# Matching a Small Binder to a Greasy Patch Ringed by Polar Groups

The surface in this lesson poses a mixed chemical problem. Helices and loops meet to form a patch of nonpolar side chains, but arginines, a histidine and small polar loop residues sit among and around them. A binder must bury greasy surface without stranding the polar groups or crowding the positive charges.

The target is a DsrE/DsrF-like family protein from Pseudoxanthobacter, and the sequence shown may be one domain of it. The binder is a 69-residue minibinder. Every structure and every outcome below was computed, and none has been tested in the laboratory.

Target sequence: MATGAARPIPAPPLRRTLASIAALALATFAMPNAAVAASKAATEAPSSRPGDKVYILIGQHDPIKFSNALKAGGDFLAAGSGKGRVFEIALTGRGILLAIPGSTTAQRDYIAAKRAHPELRLLVCKETADVLQKANKRRIPYLPGVRIAPCRDLLANYSKDGYQRALGF

Starting binder sequence: MEEALAGVDLDVHRRIMKIRRRLERRDGRLPAAFDRLFERYSERSSRREVAGDDDEDEALLAEFEALLD

Here is the predicted structure of the unmutated complex.
Amino acid sequence: MATGAARPIPAPPLRRTLASIAALALATFAMPNAAVAASKAATEAPSSRPGDKVYILIGQHDPIKFSNALKAGGDFLAAGSGKGRVFEIALTGRGILLAIPGSTTAQRDYIAAKRAHPELRLLVCKETADVLQKANKRRIPYLPGVRIAPCRDLLANYSKDGYQRALGF
Amino acid sequence: MEEALAGVDLDVHRRIMKIRRRLERRDGRLPAAFDRLFERYSERSSRREVAGDDDEDEALLAEFEALLD
Repeated sequence: MATGAARPIPAPPLRRTLASIAALALATFAMPNAAVAASKAATEAPSSRPGDKVYILIGQHDPIKFSNALKAGGDFLAAGSGKGRVFEIALTGRGILLAIPGSTTAQRDYIAAKRAHPELRLLVCKETADVLQKANKRRIPYLPGVRIAPCRDLLANYSKDGYQRALGF
Repeated sequence: MEEALAGVDLDVHRRIMKIRRRLERRDGRLPAAFDRLFERYSERSSRREVAGDDDEDEALLAEFEALLD
């Protein structure tokens, strides 16, 4: 059986600053973390492998950067389907406004990305959320699937839990 | 961790984002004037210690609304 025909792999779009970098956040770290994710919306993932857990930090209200991160995260999760991949967007500072209905123009992008990739996670910094709630004297609703958690030791906790940071967005 | 949200009036912020969506729908992109106004708004709301009791928010909103004309 002769199978000399190879189809070219579609070129990734060049509009992003090497969006495939998240996919290249490669096998430089070996971290089995599946047992730690008790709060993963009851969806159990297979054991993690090196480079399977990625996060990005967004500290400013930048809906374009948020949408780009959602797309890159979706591509990363799709490329490792069934491998227990996790992509987390952590919102700190003014970035938490991206997770509040009506405070972002990327809400549709988030809803679509989360529906397509349940492993995509959105974290809101609790300390910052508390400041905003106090300033506005009301309970503040967030987008569906948002996790509000302390962020004082966020980077150290990601490192301890085997996450690699995505850069270049 | 220093948080620059104590001065953010969420109702004002949401009104600005509504104007942003309208401009994007109308023009297919944001004019540079929006980005300059939003930088002023962000700088001001980041520096003030208390949200929501400031006539400057309404003046800025009027400038944002003028972009829709």

On the target, Ile96, Leu97, Val131 and Leu132 offer nonpolar helix surface, while Ile100 and Ile140 do so from loops. Arg94 and Arg138 bring positive charge, and His61 and Ser103 add polar loop surface. In the starting model, binder Leu5 sat against the helical patch and Leu10 against Ile100 and Ile140. Binder Asp11 formed a salt bridge with target Arg138, and Phe38 lay against target His61. Binder Ser45 and Ser46 both hydrogen-bonded to target Arg94.

Each step below changed the working design, meaning the best design so far.

## Step 1: S46F

The S46F substitution, on the binder's second helix, was expected to give a much weaker binder, so the starting design remained the working design. Ser46 had been hydrogen-bonding to target Arg94. With Phe46 in its place, the model could no longer settle the binder on the target with any confidence. A likely reason is size: a bulky aromatic ring replaced a very small side chain.

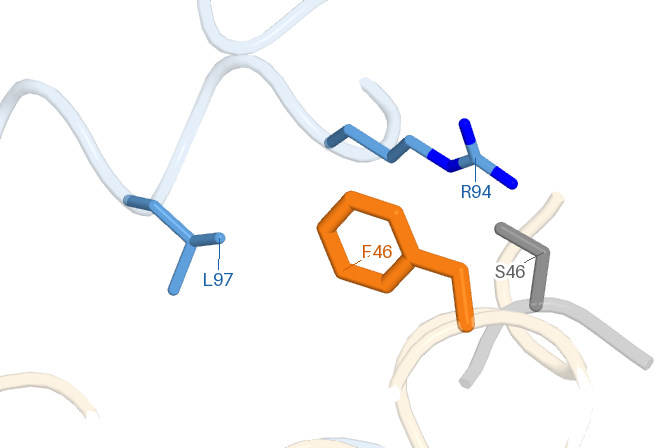
Close-up of S46F, with the old side chain in gray, the new one in orange, and target residues Arg94 and Leu97 in blue. In every panel, a dashed line is a polar contact in that particular model; the discussion ignores those that don't recur across predictions.

## Step 2: L5F

Predicted affinity fell sharply with L5F, a substitution in the binder's N-terminal loop, and the working design stayed unchanged. Leu5 had nestled against target Gly93, Arg94, Ile96, Thr128 and Leu132. The Phe5 model gave no reliable placement, so its contacts cannot be compared. Both side chains are nonpolar, which makes the larger, rigid ring the likelier source of trouble than any change in polarity.

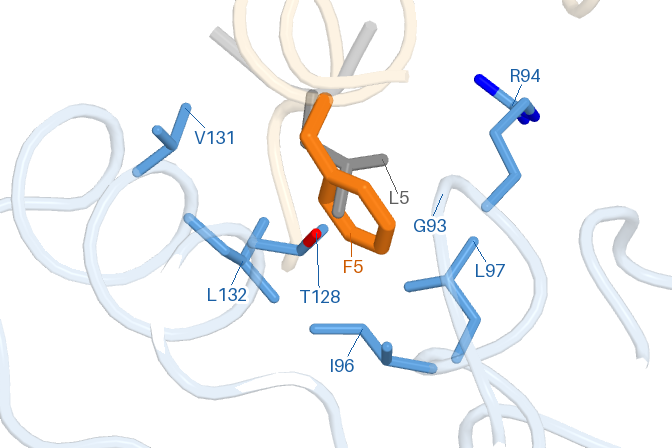
Close-up of L5F beside target residues Gly93, Arg94, Ile96, Leu97, Thr128, Val131 and Leu132.

## Step 3: R14L

R14L, on the binder's first helix, was expected to make a stronger binder and was carried forward. Arg14 had hydrogen-bonded to the backbone of target Pro101 and touched Gly102, but it also sat near target Arg138, a like charge. Leu14 gave up that hydrogen bond and rested on Gly102 and Ser103. Nearby, binder Arg21 gained a hydrogen bond to the backbone of Gly102, while binder His13 lost its contacts with Ser103's backbone and side-chain surface. Relief of the repulsion between two arginines may account for the gain.

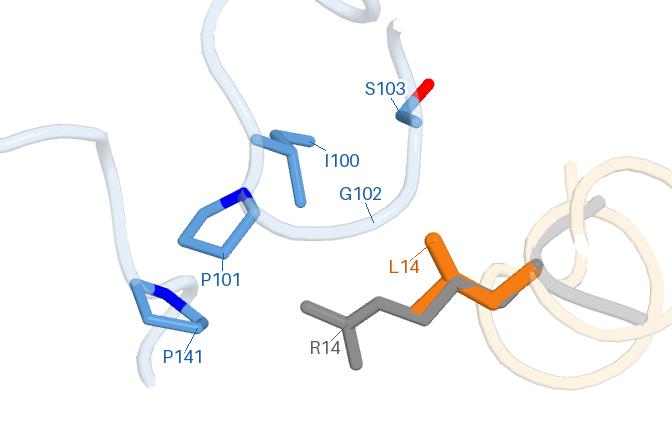
Close-up of R14L beside target residues Ile100, Pro101, Gly102, Ser103 and Pro141.

## Step 4: S46Y

With S46Y, the binder was expected to be weaker, and the working design kept its serine. Tyr46 lay against target Arg94 instead of hydrogen-bonding to it, and neighboring Ser45 lost its own hydrogen bond to the same arginine. Binder Ala51 gained a contact with target Ala135. As with phenylalanine here, the bulk of an aromatic side chain probably disturbed a spot that had held a small one.

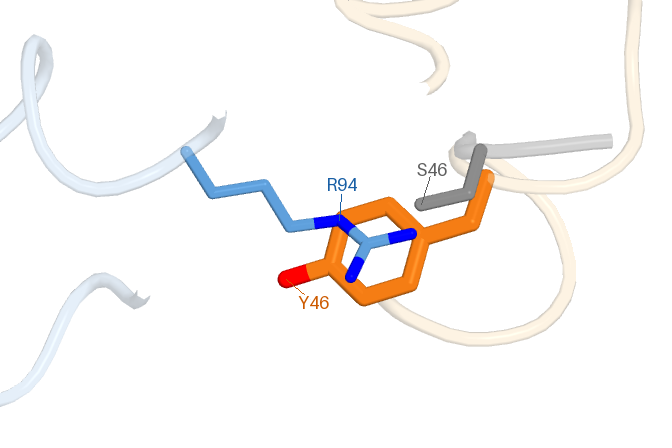
Close-up of S46Y beside target residue Arg94.

## Step 5: V8Y and R20Y

Two substitutions were made together, V8Y in the N-terminal loop and R20Y on the first helix, and predicted affinity dropped by a large margin. Neither was kept. Tyr8 preserved Val8's contact with target Leu132 and its backbone hydrogen bond to Asn136, and it added contacts with Arg94 and Leu97. Tyr20 exchanged Arg20's contact with target Pro63 for one with Thr105. On paper the pair gained more than it lost, so the modelled contacts do not explain the drop, and the two effects cannot be separated.

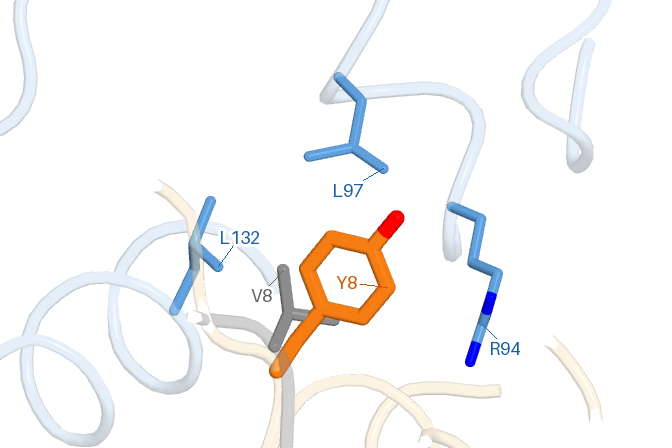
Close-up of V8Y beside target residues Arg94, Leu97 and Leu132.

## Step 6: L5F

L5F was tried again, now alongside Leu14, and was again expected to be a weaker binder; Leu5 stayed. This time the model did place the binder. Phe5 reached target Gly93 and Val131 but left Ile96 and Leu97, while keeping Arg94, Thr128 and Leu132. Binder Val8 also lost its contact with Leu132, and Ser46 its hydrogen bond to Arg94. The ring's size again seems the simplest explanation, since it touched plenty of the target yet came with losses nearby.

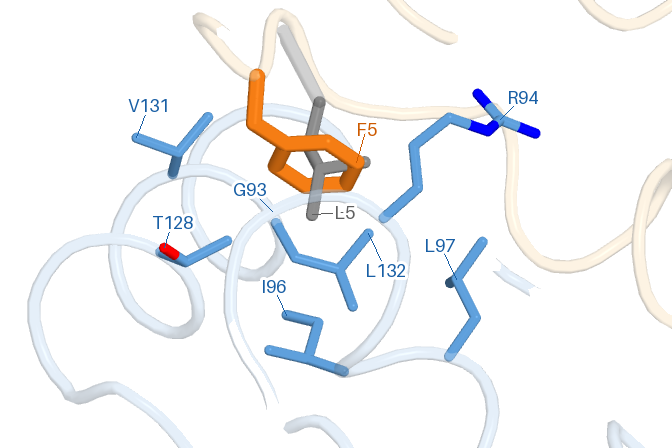
Close-up of L5F in the later working design, beside target residues Gly93, Arg94, Ile96, Leu97, Thr128, Val131 and Leu132.

## Step 7: E3S

E3S, in the N-terminal loop, left predicted affinity about the same, and the working design was not changed. Neither Glu3 nor Ser3 held a lasting contact with the target. A residue that does not take part in the interface can often change with little effect, even when a charge is removed.

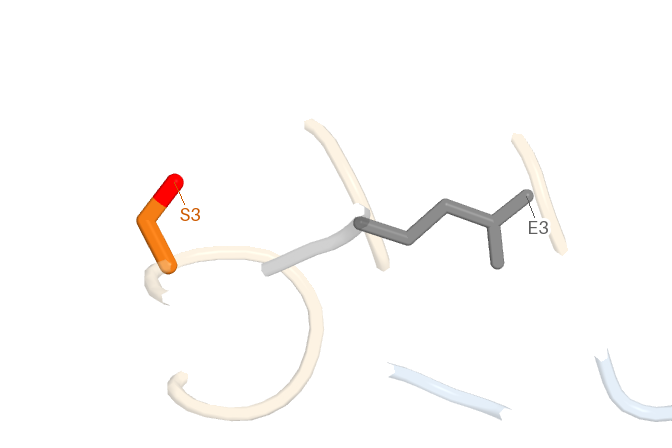
Close-up of E3S, with the old binder laid onto the new pose and no target residue close enough to be drawn.

## Step 8: E2P and H13M

The paired substitutions E2P, in the N-terminal loop, and H13M, on the first helix, were expected to yield a stronger binder, and both were carried forward. Glu2 had made only a marginal contact with target Gly93, and Pro2 made none that lasted. His13 had rested on target His61 and Leu97 and hydrogen-bonded to Ser103; Met13 kept only the contact with His61. Binder Ser46 also lost its hydrogen bond to Arg94. The list of contacts grew shorter, so it does not explain the gain, and neither substitution can be given the credit alone.

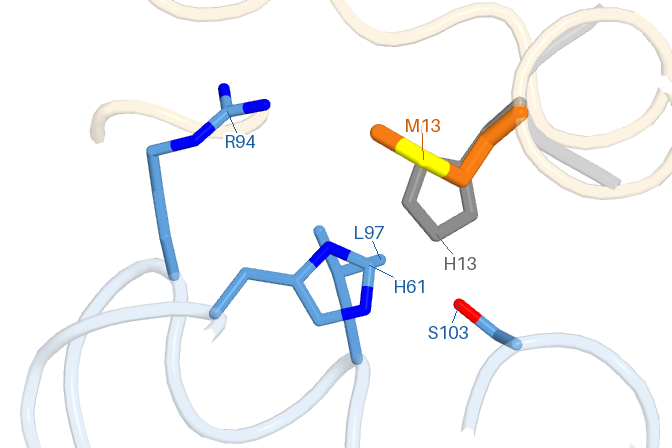
Close-up of H13M beside target residues His61, Arg94, Leu97 and Ser103.

## Step 9: S42Y

Predicted affinity fell steeply with S42Y, on the second helix, and Ser42 was retained. The serine had only grazed target Arg94. Tyr42 hydrogen-bonded to target His61 and lay against His61, Arg94 and Leu97, but binder Ser45 lost its hydrogen bond to Arg94. The new contacts outnumbered that loss, so the tally does not account for so large a fall, though the added bulk may have strained the fit.

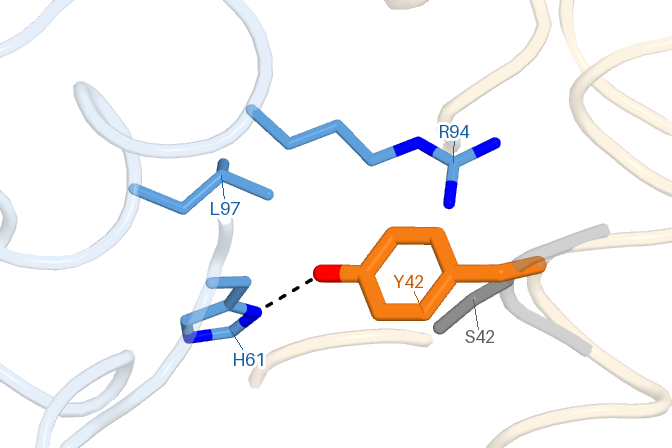
Close-up of S42Y beside target residues His61, Arg94 and Leu97.

## Step 10: F38A

F38A, also on the second helix, was expected to be a far weaker binder, and the working design kept Phe38. The phenylalanine had covered target His61, whereas Ala38 reached nothing steadily. Binder Met17 lost its contact with His61 as well. Alanine was probably too small to fill the space the ring had occupied.

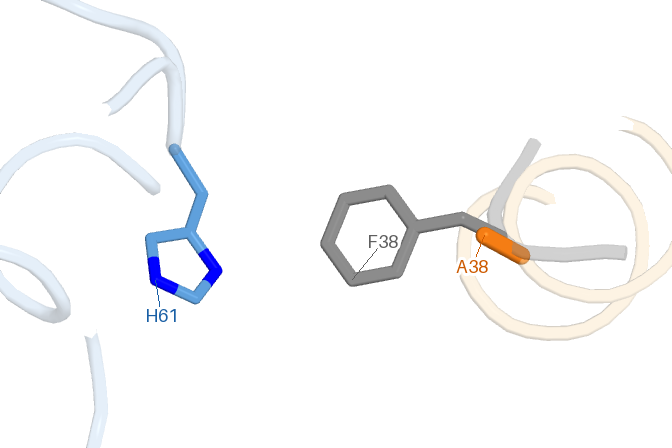
Close-up of F38A beside target residue His61.

## Step 11: L5V

At the N-terminal loop position where phenylalanine had been tried, L5V was expected to make a stronger binder, and Val5 entered the working design. It kept Leu5's contacts with target Arg94, Thr128 and Leu132, gave up Ile96 and Leu97, and gained Val131. Binder Val8 now touched Leu97, and Leu10 touched Arg138. Together with the two phenylalanine results, this suggests that a compact nonpolar side chain suits the spot.

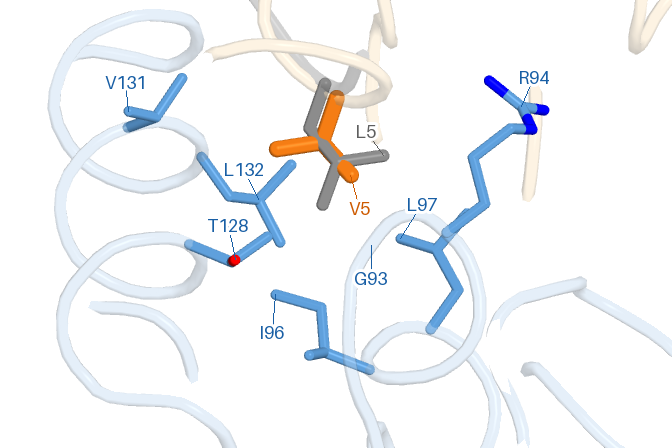
Close-up of L5V beside target residues Gly93, Arg94, Ile96, Leu97, Thr128, Val131 and Leu132.

## Step 12: S45R

S45R was expected to weaken the binder greatly, and Ser45 remained. The serine, on the second helix, had hydrogen-bonded to target Arg94. With Arg45, the model found no trustworthy placement for the binder. A long side chain had replaced a small one that was already well matched to Arg94, and that change in size is a plausible cause.

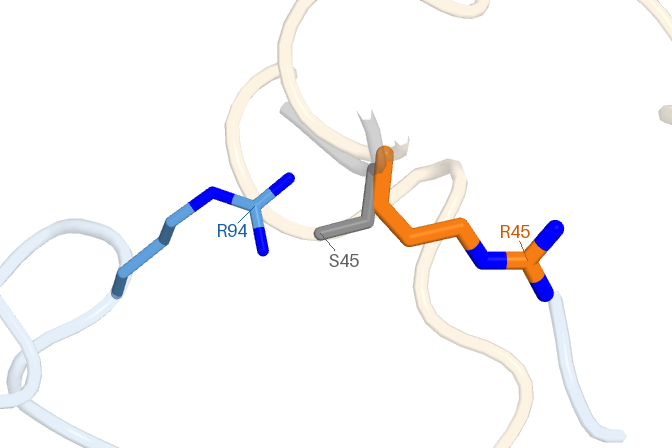
Close-up of S45R beside target residue Arg94.

## Step 13: E24K

Reversing a charge near the end of the first helix, E24K left predicted affinity about where it was, and the working design did not change. Glu24 had only brushed target Thr105, and Lys24 made no lasting contact. With so little at stake at this position, even a full charge reversal probably had little to act on.

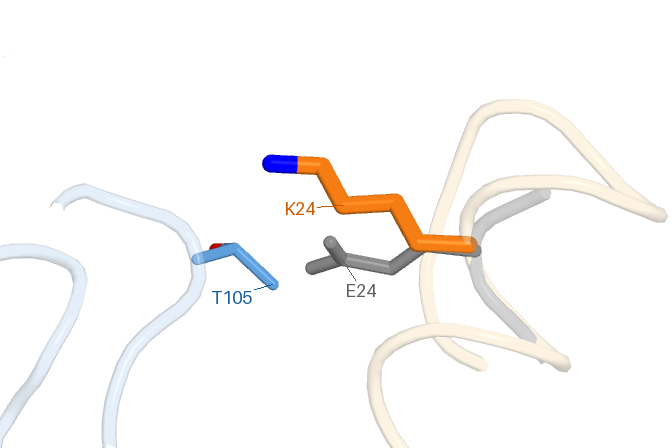
Close-up of E24K beside target residue Thr105.

## Step 14: S45W

S45W was expected to be a much weaker binder, so serine stayed at this position too. Trp45 lost the hydrogen bond to target Arg94 and lay against His61 and Leu97 instead. The whole binder shifted: Met13 left those same two residues for Ile100, and Leu10 exchanged Arg138 for Leu132 and Asn136. Like arginine, tryptophan is far larger than serine, and it probably could not fit without displacing its neighbors.

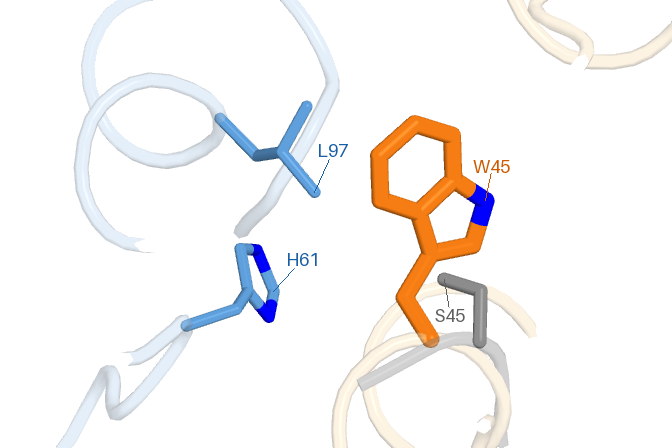
Close-up of S45W, with the old binder laid onto the new pose, beside target residues His61 and Leu97.

## Step 15: M17V and E24T

M17V and E24T, both on the first helix, were made together, and predicted affinity fell by a wide margin; neither was kept. Met17 had touched target His61 and Ser103, while Val17 reached only Ser103. Thr24 lost Glu24's faint contact with Thr105, and binder Arg20 lost its contact with Pro63. Because E24K had cost little, the shorter side chain at position 17 is the likelier culprit, but the pair was never separated.

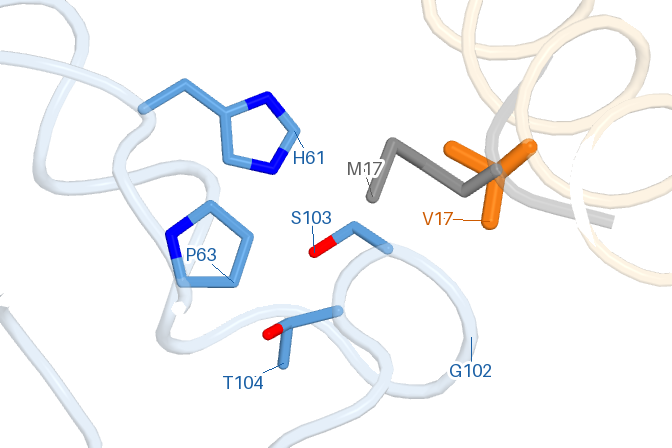
Close-up of M17V beside target residues His61, Pro63, Gly102, Ser103 and Thr104.

## Step 16: L10R

L10R, on the first helix, was expected to be a far weaker binder, and Leu10 was kept. The leucine had lain against target Ile100, Arg138 and Ile140, with its backbone hydrogen-bonded to Asn136. With Arg10, the model lost any dependable placement. Putting a positive charge among isoleucines and beside another arginine is a reasonable explanation.

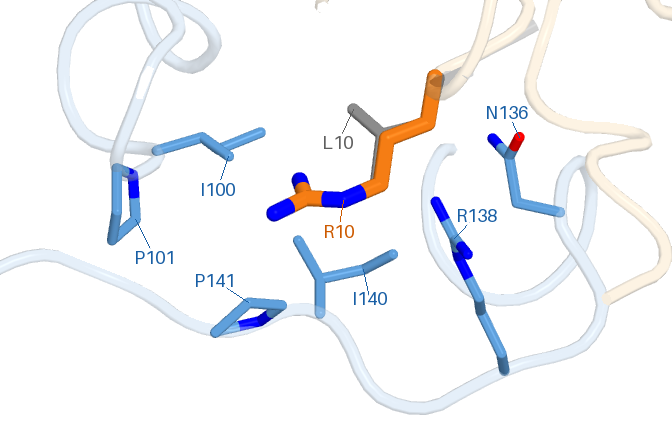
Close-up of L10R, with the variant laid onto the earlier design's pose, beside target residues Ile100, Pro101, Asn136, Arg138, Ile140 and Pro141.

## The final design

The best design was the one reached at L5V. It carries E2P, L5V, H13M and R14L, and is expected to be a far stronger binder than the starting design.

Final binder sequence: MPEAVAGVDLDVMLRIMKIRRRLERRDGRLPAAFDRLFERYSERSSRREVAGDDDEDEALLAEFEALLD

In its model, which was predicted with confidence, Val5, Val8 and Leu10 cover the nonpolar patch. Met13, Met17 and Phe38 gather around target His61, Asp11 pairs with Arg138, and Ser45 hydrogen-bonds to Arg94.

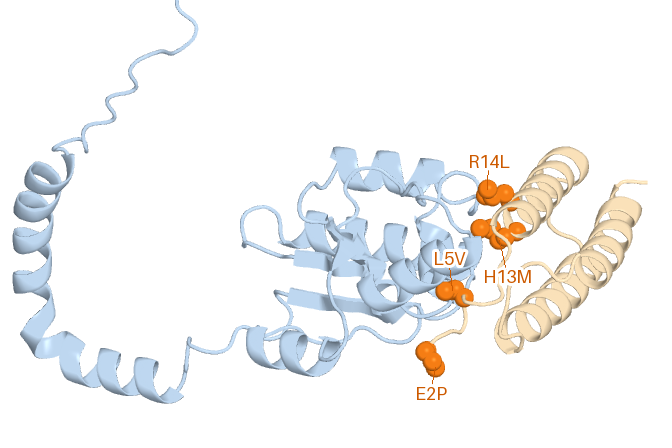
The whole final complex, with the target in pale blue, the binder in pale orange, and the side chains that differ from the start as orange spheres.

## What this target wants from a binder

The predictions favor a compact nonpolar side chain at position 5, facing target Arg94, Thr128, Val131 and Leu132: valine did better than leucine, and phenylalanine did worse. Position 10 favors leucine against Ile100 and Ile140, and a positive charge there should be avoided. Position 14 favors uncharged leucine over arginine, which sat close to target Arg138.

Around target His61, phenylalanine at position 38 is favored over alanine. Methionine at 17 looks worth keeping, and methionine at 13 looks suitable, though both were judged only in paired substitutions. The same doubt covers proline at 2, and tyrosine at 8 and 20.

Near target Arg94, position 45 favors a small, polar serine that can hydrogen-bond, and both large replacements fared badly. Serine is also favored over the aromatics tried at 42 and 46, although the final model does without a hydrogen bond from Ser46. Positions 3 and 24 make little or no contact, and the single substitutions tried there changed little.

The broader lesson is that more contacts did not reliably mean a better prediction. Size and charge that suited each spot were the more useful guides.